Q: How does a small helical protein hold on to a surface where greasy side chains lie among acids, bases and histidines? That is the problem posed by this site on peptidyl-tRNA hydrolase from Dolichocephalovirinae.

Target: MANDQNRDFTCCYLLMRVDLKSLCVGKAIAQAHHAGLQLEHDSKEWTSEQQAIFARYRKEARGFGTTITLAVTEQEMRAAMIRARDLGYLHGVVHDPEYPLVDGGFMHHIPLDTCAYVFGEKRFVENAVIGLDLLRRASLWQPVPKVPADG

Starting minibinder: METEEEVKEKLEKALEELKKKNERIYELYKSAKRNIERRGYSKDIRVKRLQKLLKMIEKYLEAKR

Modelled complex:
């Protein structure tokens, strides 16, 4: 059946903070993994209707779960979370209670909000929460590896 | 017990000292403070989290003298 024009599949928009100067590519990948686990955990507390949307997500795209990562500042992430909350979109902030950093022989474990997710039907989330400015960052988000002062 | 205002005052002083010593680390701890303040914790929990953050900064500053 040719009905591609009616397809409105689900998407997880992962908003990755790139204003954390210590966040290299490897740490960003780890935080993205935490976001996936948190999305799974959060889904267990959702309403039946919301869980049905999550079930679609898990089955669409041959079971991959469409996910798009966008580069954000802390303020951009917060603004998106406020929009998602106010509009009733599924969302969550990923908090690492012990974000690790070695600096000059000292090990830090800093509690930081590292990324966030907004989840739902792709067109609606794009139009209402994300917007054109952030969507440009999906194709241009390139974490630039930085050599930490201590390695 | 320390009040929230007392903890915040000590934390701001520690952050200013941290900024002079290590601006990179300062930015992370300042972000952590904002994150704690914005997460919707009860007052008691927020004070405890700010106190823990203060202790982390003080430990680092003492190690660096």
């Amino acid at each position: 059946m040719a009905n591609d024009q009616n397809r409105d599949f689900t998407c997880c928009y992962l908003l990755m903070r790139v204003d954390l100067k210590s966040l290299c590519v490897g740490k960003a990948i780890a935080q993205a993994h935490h976001a996936g686990l948190q999305l799974e955990h959060d889904s267990k507390e959702w309403t039946s209707e919301q869980q049905a949307i999550f079930a679609r997500y898990r089955k669409e795209a041959r079971g991959f779960g469409t996910t798009i990562t966008l580069a954000v500042t802390e303020q951009e992430m917060r603004a998106a979370m406020i929009r998602a909350r106010d509009l009733g979109y599924l969302h969550g902030v990923v908090h690492d209670p012990e974000y690790p950093l070695v600096d000059g022989g000292f090990m830090h474990h800093i509690p930081l909000d590292t990324c966030a997710y907004v989840f739902g039907e792709k067109r609606f989330v794009e139009n209402a929460v994300i917007g054109l400015d952030l969507l440009r960052r999906a194709s241009l988000w390139q974490p630039v590896p930085k050599v930490p002062a201590d390695g | 017990m320390e009040t929230e205002e007392e903890v915040k005052e000590k934390l701001e002083k520690a952050l200013e000292e941290l900024k002079k010593k290590n601006e990179r680390i300062y930015e992370l701890y300042k972000s952590a403070k904002r994150n704690i303040e914005r997460r919707g914790y009860s007052k008691d929990i927020r004070v405890k989290r700010l106190q823990k953050l203060l202790k982390m900064i003080e430990k680092y500053l003492e190690a660096k003298r």

A: It has to cover the greasy parts while giving nearby polar groups suitable partners, here mainly through its second and third helices. All the structures and binding outcomes are computer predictions, not measurements. Each mutant is compared with the parent sequence, meaning the best design so far. Swapped residues are the binder's, and the partners they touch are the target's.

Q: In helix 2, I25 rests against L101, D103 and H108. In helix 3, M56 grazes H109 and P111, and A63 touches F106. Do I25L, M56R and A63R together reduce affinity?

A: Yes, predicted affinity falls. L25 trades L101 and D103 for I110, R63 finds no lasting partner, and the binder's Y29 loses H108. R56 does pair with E98 and hydrogen-bond to the H109 backbone, but the losses apparently outweigh that.

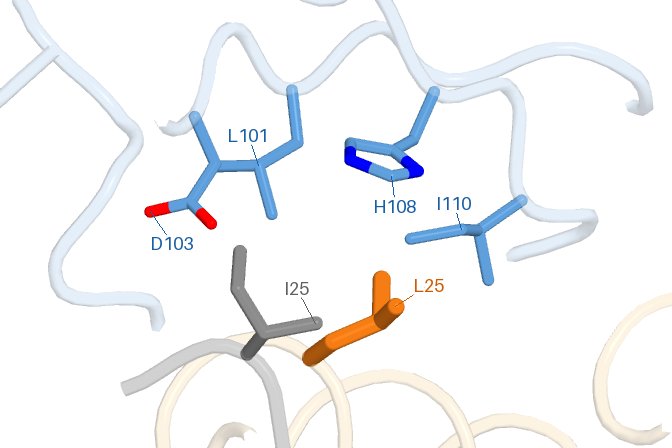
I25L near target L101, D103, H108 and I110, with the old side chain gray, the new one orange and target residues blue. Dashes in these pictures mark polar contacts in a single prediction; the text goes by what most predictions agree on, which may be fewer bonds.

Q: Y29, in helix 2, hydrogen-bonds to H108 and lies against it and I110. Rate Y29R: helps, hurts, or neutral?

A: It hurts badly in the prediction, leaving no reliable binding arrangement. A flexible, charged arginine probably cannot replace a ring that offers both flat packing surface and a hydroxyl.

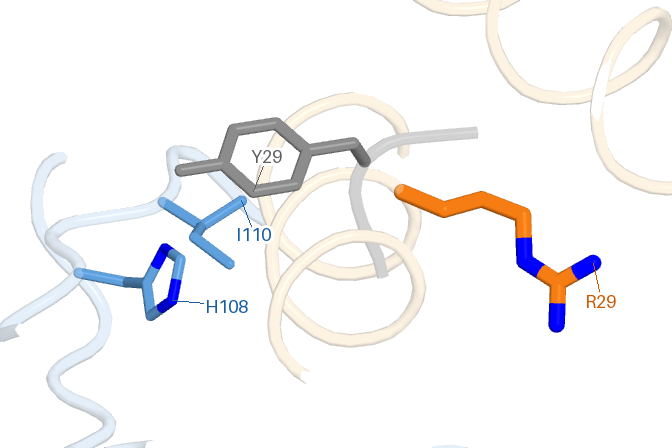
Y29R, overlaid on the earlier design's pose, near target H108 and I110.

Q: R39, in helix 2, touches H95 and forms a salt bridge with D113. In helix 3, K59 and Y60 touch F106, and Y60 also meets H108 and hydrogen-bonds to D103. Say we engineer in R39T, K59F and Y60M. Gain, loss, or no real change?

A: A large predicted loss. F59 keeps F106, but T39 only brushes D113 and M60 retains just H108. Losing polar links at both ends of the interface may explain it.

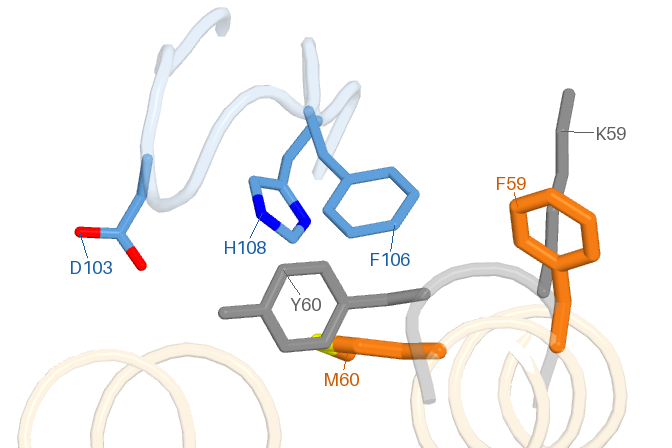
Y60M and K59F near target D103, F106 and H108.

Q: R38, in helix 2, pairs with E74 but lies against the like-charged R78. I25 touches L101, D103 and H108, and A63 touches F106. Do I25H, R38Q and A63W weaken binding?

A: Yes, the model has it weaker. H25 keeps its neighbors and hydrogen-bonds to H108, while W63 covers G105 and F106. Q38 stays against R78 but loses E74, and the binder's K64 replaces its R24 as the salt-bridge partner of D103. These contacts single out no cause.

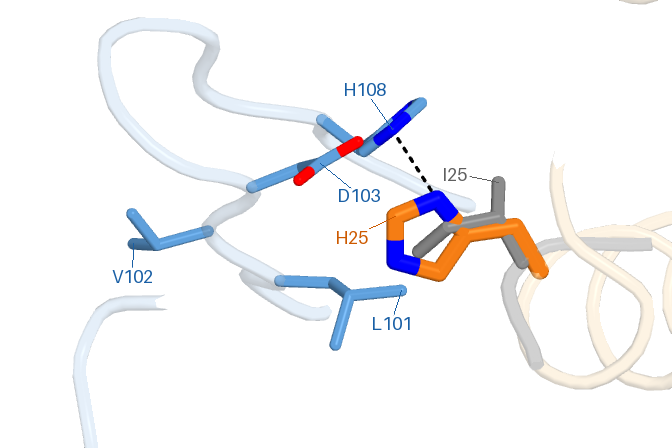
I25H near target L101, V102, D103 and H108.

Q: How would you rate I25K alone, at that same spot against L101, D103 and H108?

A: It hurts severely in the model, and the binding mode becomes uncertain. Although D103 is acidic, this spot probably favors a compact hydrophobic side chain over a long, charged one.

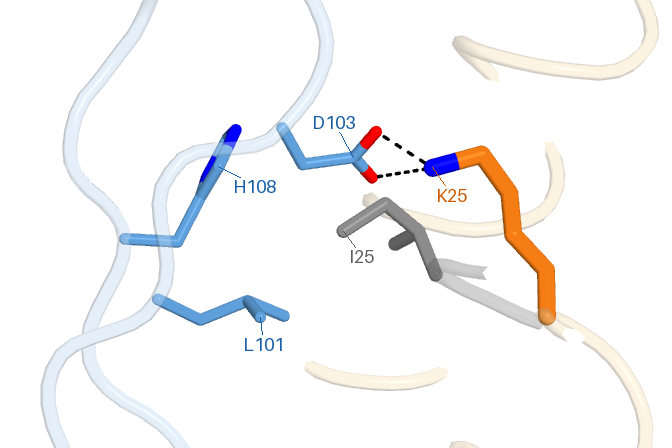
I25K near target L101, D103 and H108.

Q: R34, midway along helix 2, forms a salt bridge with E74. Gain, loss, or no real change with R34P?

A: A large computed loss, with no trustworthy placement. Proline removes the charge and lacks the backbone NH a helix needs, so it may also distort the main binding helix.

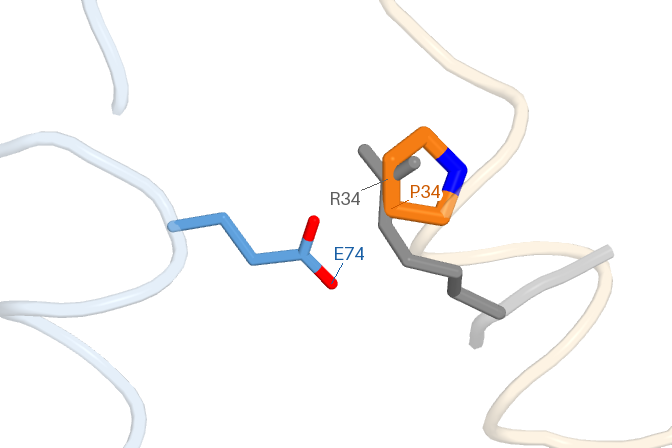
R34P near target E74.

Q: N35, in helix 2, sits against D113 and hydrogen-bonds to its backbone and to E74. Does N35H reduce affinity?

A: Yes, sharply, as predicted. H35 touches H95 and hydrogen-bonds to D113, but the E74 and backbone bonds vanish, and the binder's R39 loses H95. The ring seems too bulky here.

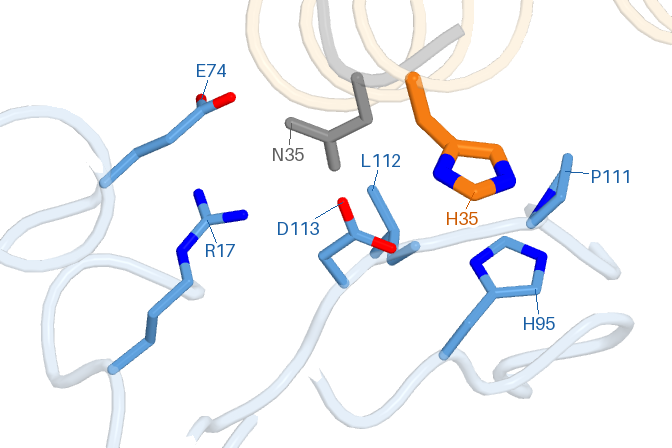
N35H near target E74, H95 and D113.

Q: Back to R38, paired with E74 and close to R78. Does R38W help, hurt, or do neither?

A: It helps predicted binding, and this mutant becomes the parent sequence. W38 lies against R78, while the E74 salt bridge goes, as does the contact of the binder's K59 with F106. Tryptophan likely works by removing charge repulsion and offering arginine a broad aromatic face.

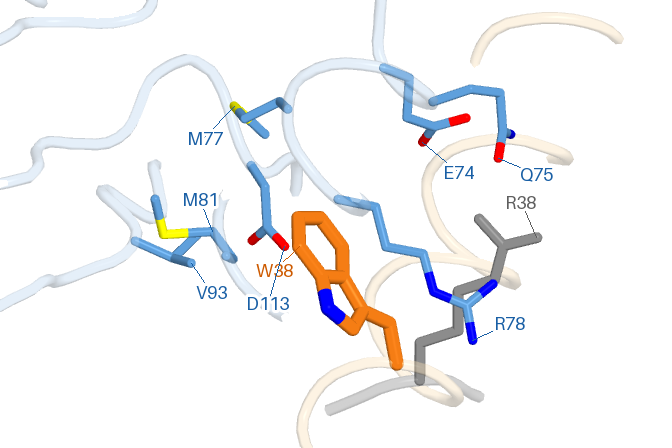
R38W near target E74, R78, M81 and V93.

Q: R34 pairs with E74, W38 meets R78, and Y60 contacts D103, F106 and H108. Say we introduce R34A, W38Q and Y60N. Gain or loss?

A: A heavy predicted loss, without a dependable bound structure. Removing a salt bridge and both aromatic rings probably strips away too much, though their shares cannot be separated.

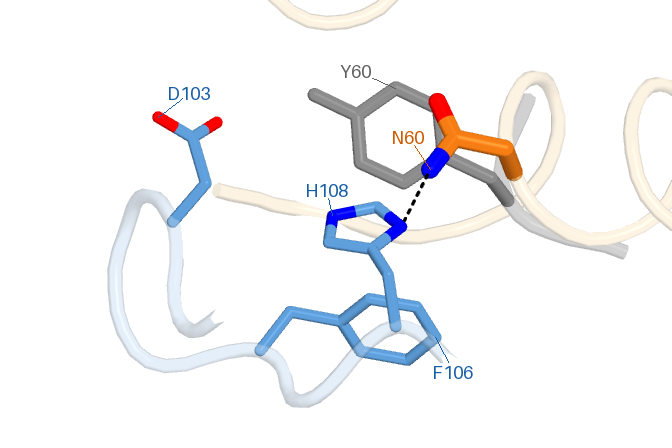
Y60N near target D103, F106 and H108.

Q: Along helix 2, L28 touches L101 and I110, A32 skims I110, P111 and L112, and R39 bonds with H95 and D113. Do L28M, A32R and R39H lower affinity?

A: Yes, the expected drop is large, and the model cannot place the binder with confidence. Arginine may crowd the hydrophobic spot above alanine's neighbors, but the other swaps could contribute.

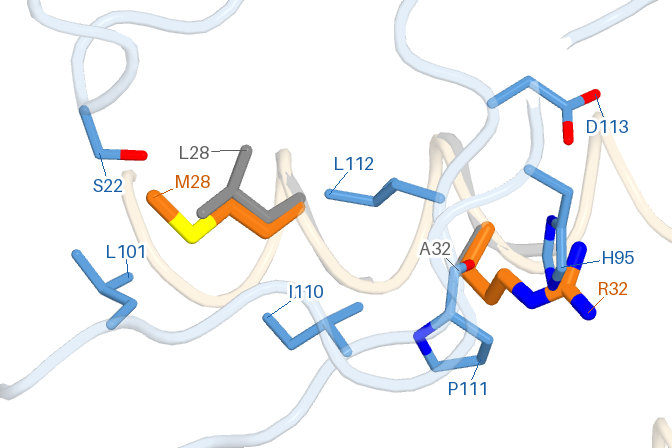
L28M and A32R, overlaid on the earlier design's pose, near target L101, I110, P111 and L112.

Q: Y29 contacts H108 and I110, N35 bonds to E74 and the D113 backbone, and R39 to H95 and D113. Rate Y29H, N35S and R39Y.

A: They hurt predicted binding greatly. H29 keeps its neighbors but loses the hydrogen bond, and Y39 touches H95 without bonding to it or D113. S35 loses E74, keeps the backbone bond, touches L112 and bonds to R78. The missing polar links at 29 and 39 are plausible causes.

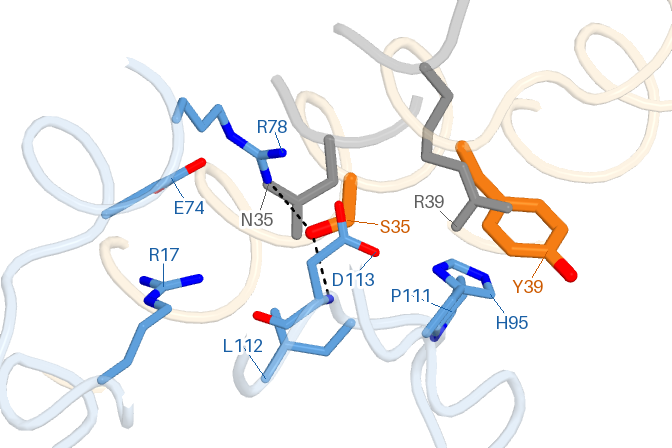
N35S and R39Y near target R78, H95, L112 and D113.

Q: I25 still meets L101, D103 and H108. Gain, loss, or no real change from I25L by itself?

A: A predicted loss. L25 keeps only H108. Leucine is similarly greasy but branches farther from the backbone, so shape appears to matter.

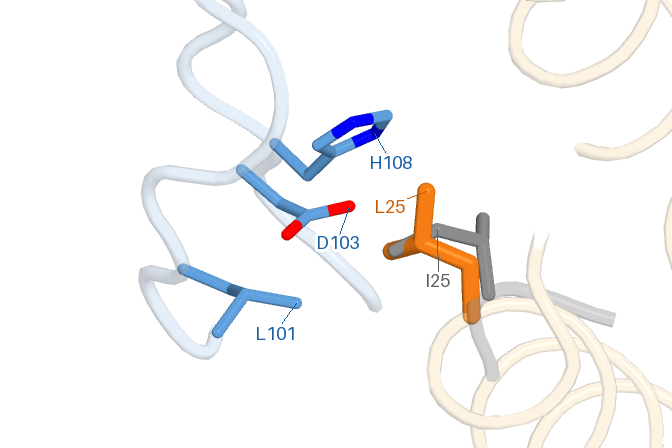
I25L near target L101, D103 and H108.

Q: In this parent sequence, R24 in helix 2 only brushes S22, L101 and V102. Y29 contacts H108 and I110, and R34 pairs with E74. Do R24E, Y29A and R34Y reduce affinity?

A: Yes, the computed decline is steep, and no credible docking emerges. Losing the ring at 29 and the charge at 34 would fit the earlier single swaps, while the effect of E24 is unknown.

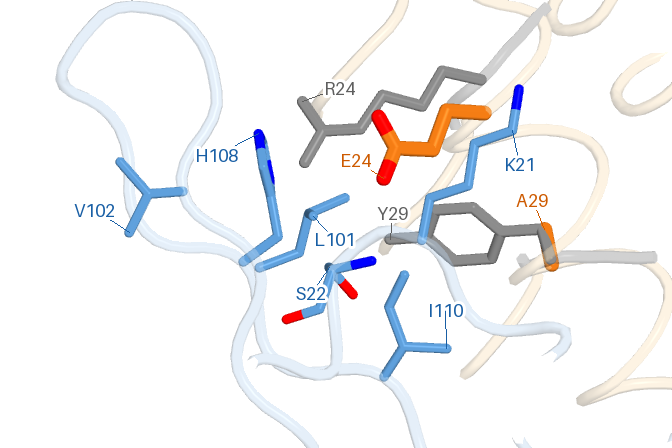
R24E and Y29A near target K21, L101, H108 and I110.

Q: S31, in helix 2, hydrogen-bonds to R17 and E74. R39 bonds with H95 and D113, and Y60 with D103 while touching F106 and H108. How do S31H, R39I and Y60F rate?

A: They hurt considerably in the prediction, and the binder's position is unresolved. Isoleucine and phenylalanine side chains cannot make those hydrogen bonds, and histidine may not fit serine's space. Any of these could be responsible.

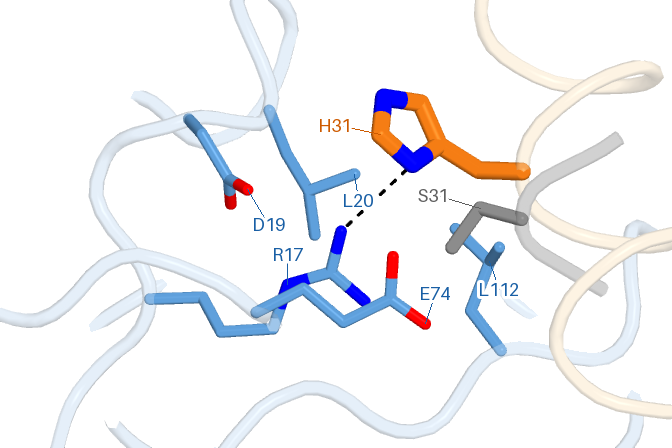
S31H near target R17, E74 and L112.

Q: L28 touches L101 and I110, N35 bonds to E74 and the D113 backbone, and R39 to H95 and D113. Say we build in L28V, N35S and R39Q. What happens to binding?

A: A predicted gain, making this the parent sequence. V28 keeps its partners and adds L112. S35 gives up E74 but holds the D113 backbone and touches L112, while Q39 meets H95 and hydrogen-bonds to D113. The binder's I36 and M56 gain P111 and I110 respectively. Smaller side chains may let the helix settle closer, but no swap earns sole credit, and S35 also appeared in a much poorer mutant.

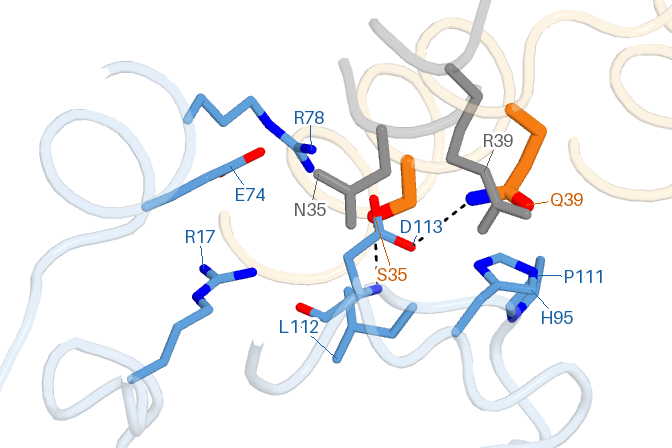
N35S and R39Q near target H95, L112 and D113.

Q: R24 now pairs with D103, I36 in helix 2 touches P111, and M56 touches I110. Do R24D, I36L and M56K reduce affinity?

A: No, they raise predicted affinity, and all are kept. D24 forms a salt bridge with K21, and L36 maintains P111. K56 pairs with E98, bonds to the H109 backbone and lies along H109 and P111. The new charge pairs may explain the gain, although R56 made similar bonds in a poorer mutant carrying different swaps.

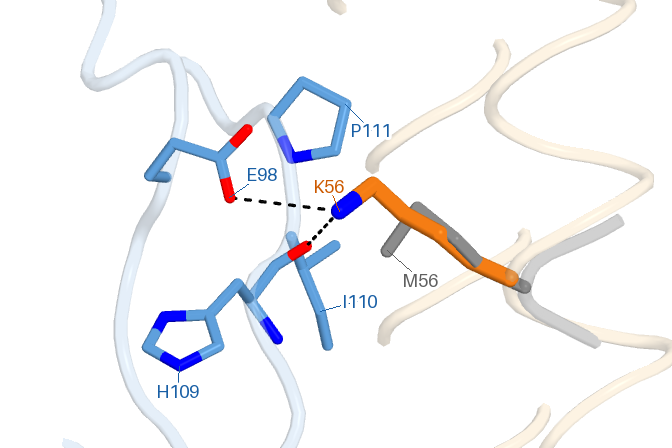
M56K near target E98, H109, I110 and P111.

Q: Which design comes out best overall?

A: This last one, combining R24D, L28V, N35S, I36L, R38W, R39Q and M56K. Its modelled interface is confident and its predicted binding far better than the start's.

Final minibinder: METEEEVKEKLEKALEELKKKNEDIYEVYKSAKRSLEWQGYSKDIRVKRLQKLLKKIEKYLEAKR

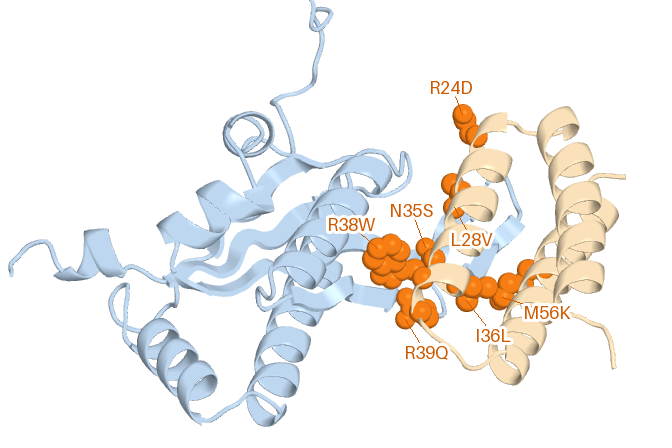
The whole final complex, with the target pale blue, the binder pale orange and side chains that differ from the start as orange spheres.

Q: What does this target want from a binder?

A: The predictions favor branched hydrophobic residues at binder positions 25 and 28 over target L101 and I110, specifically isoleucine at 25. They favor tyrosines at 29 and 60, combining packing with hydrogen bonds to H108 and D103. Tryptophan suits 38, finally covering target R78, M81, I82 and V93.

Around these, they favor serine at 31 for R17 and E74, arginine at 34 for E74, a small polar residue at 35 for the D113 backbone, and a hydrogen-bond donor at 39 for D113. An acid at 24 facing K21, leucine at 36 on P111 and lysine at 56 facing E98 are supported only as a group.

They argue against positive charge at 25, 29 or 38, proline within helix 2 and bulk at 35. More tentatively, they discourage large residues at 31 and 32, or giving up the hydrogen bonds at 39 and 60.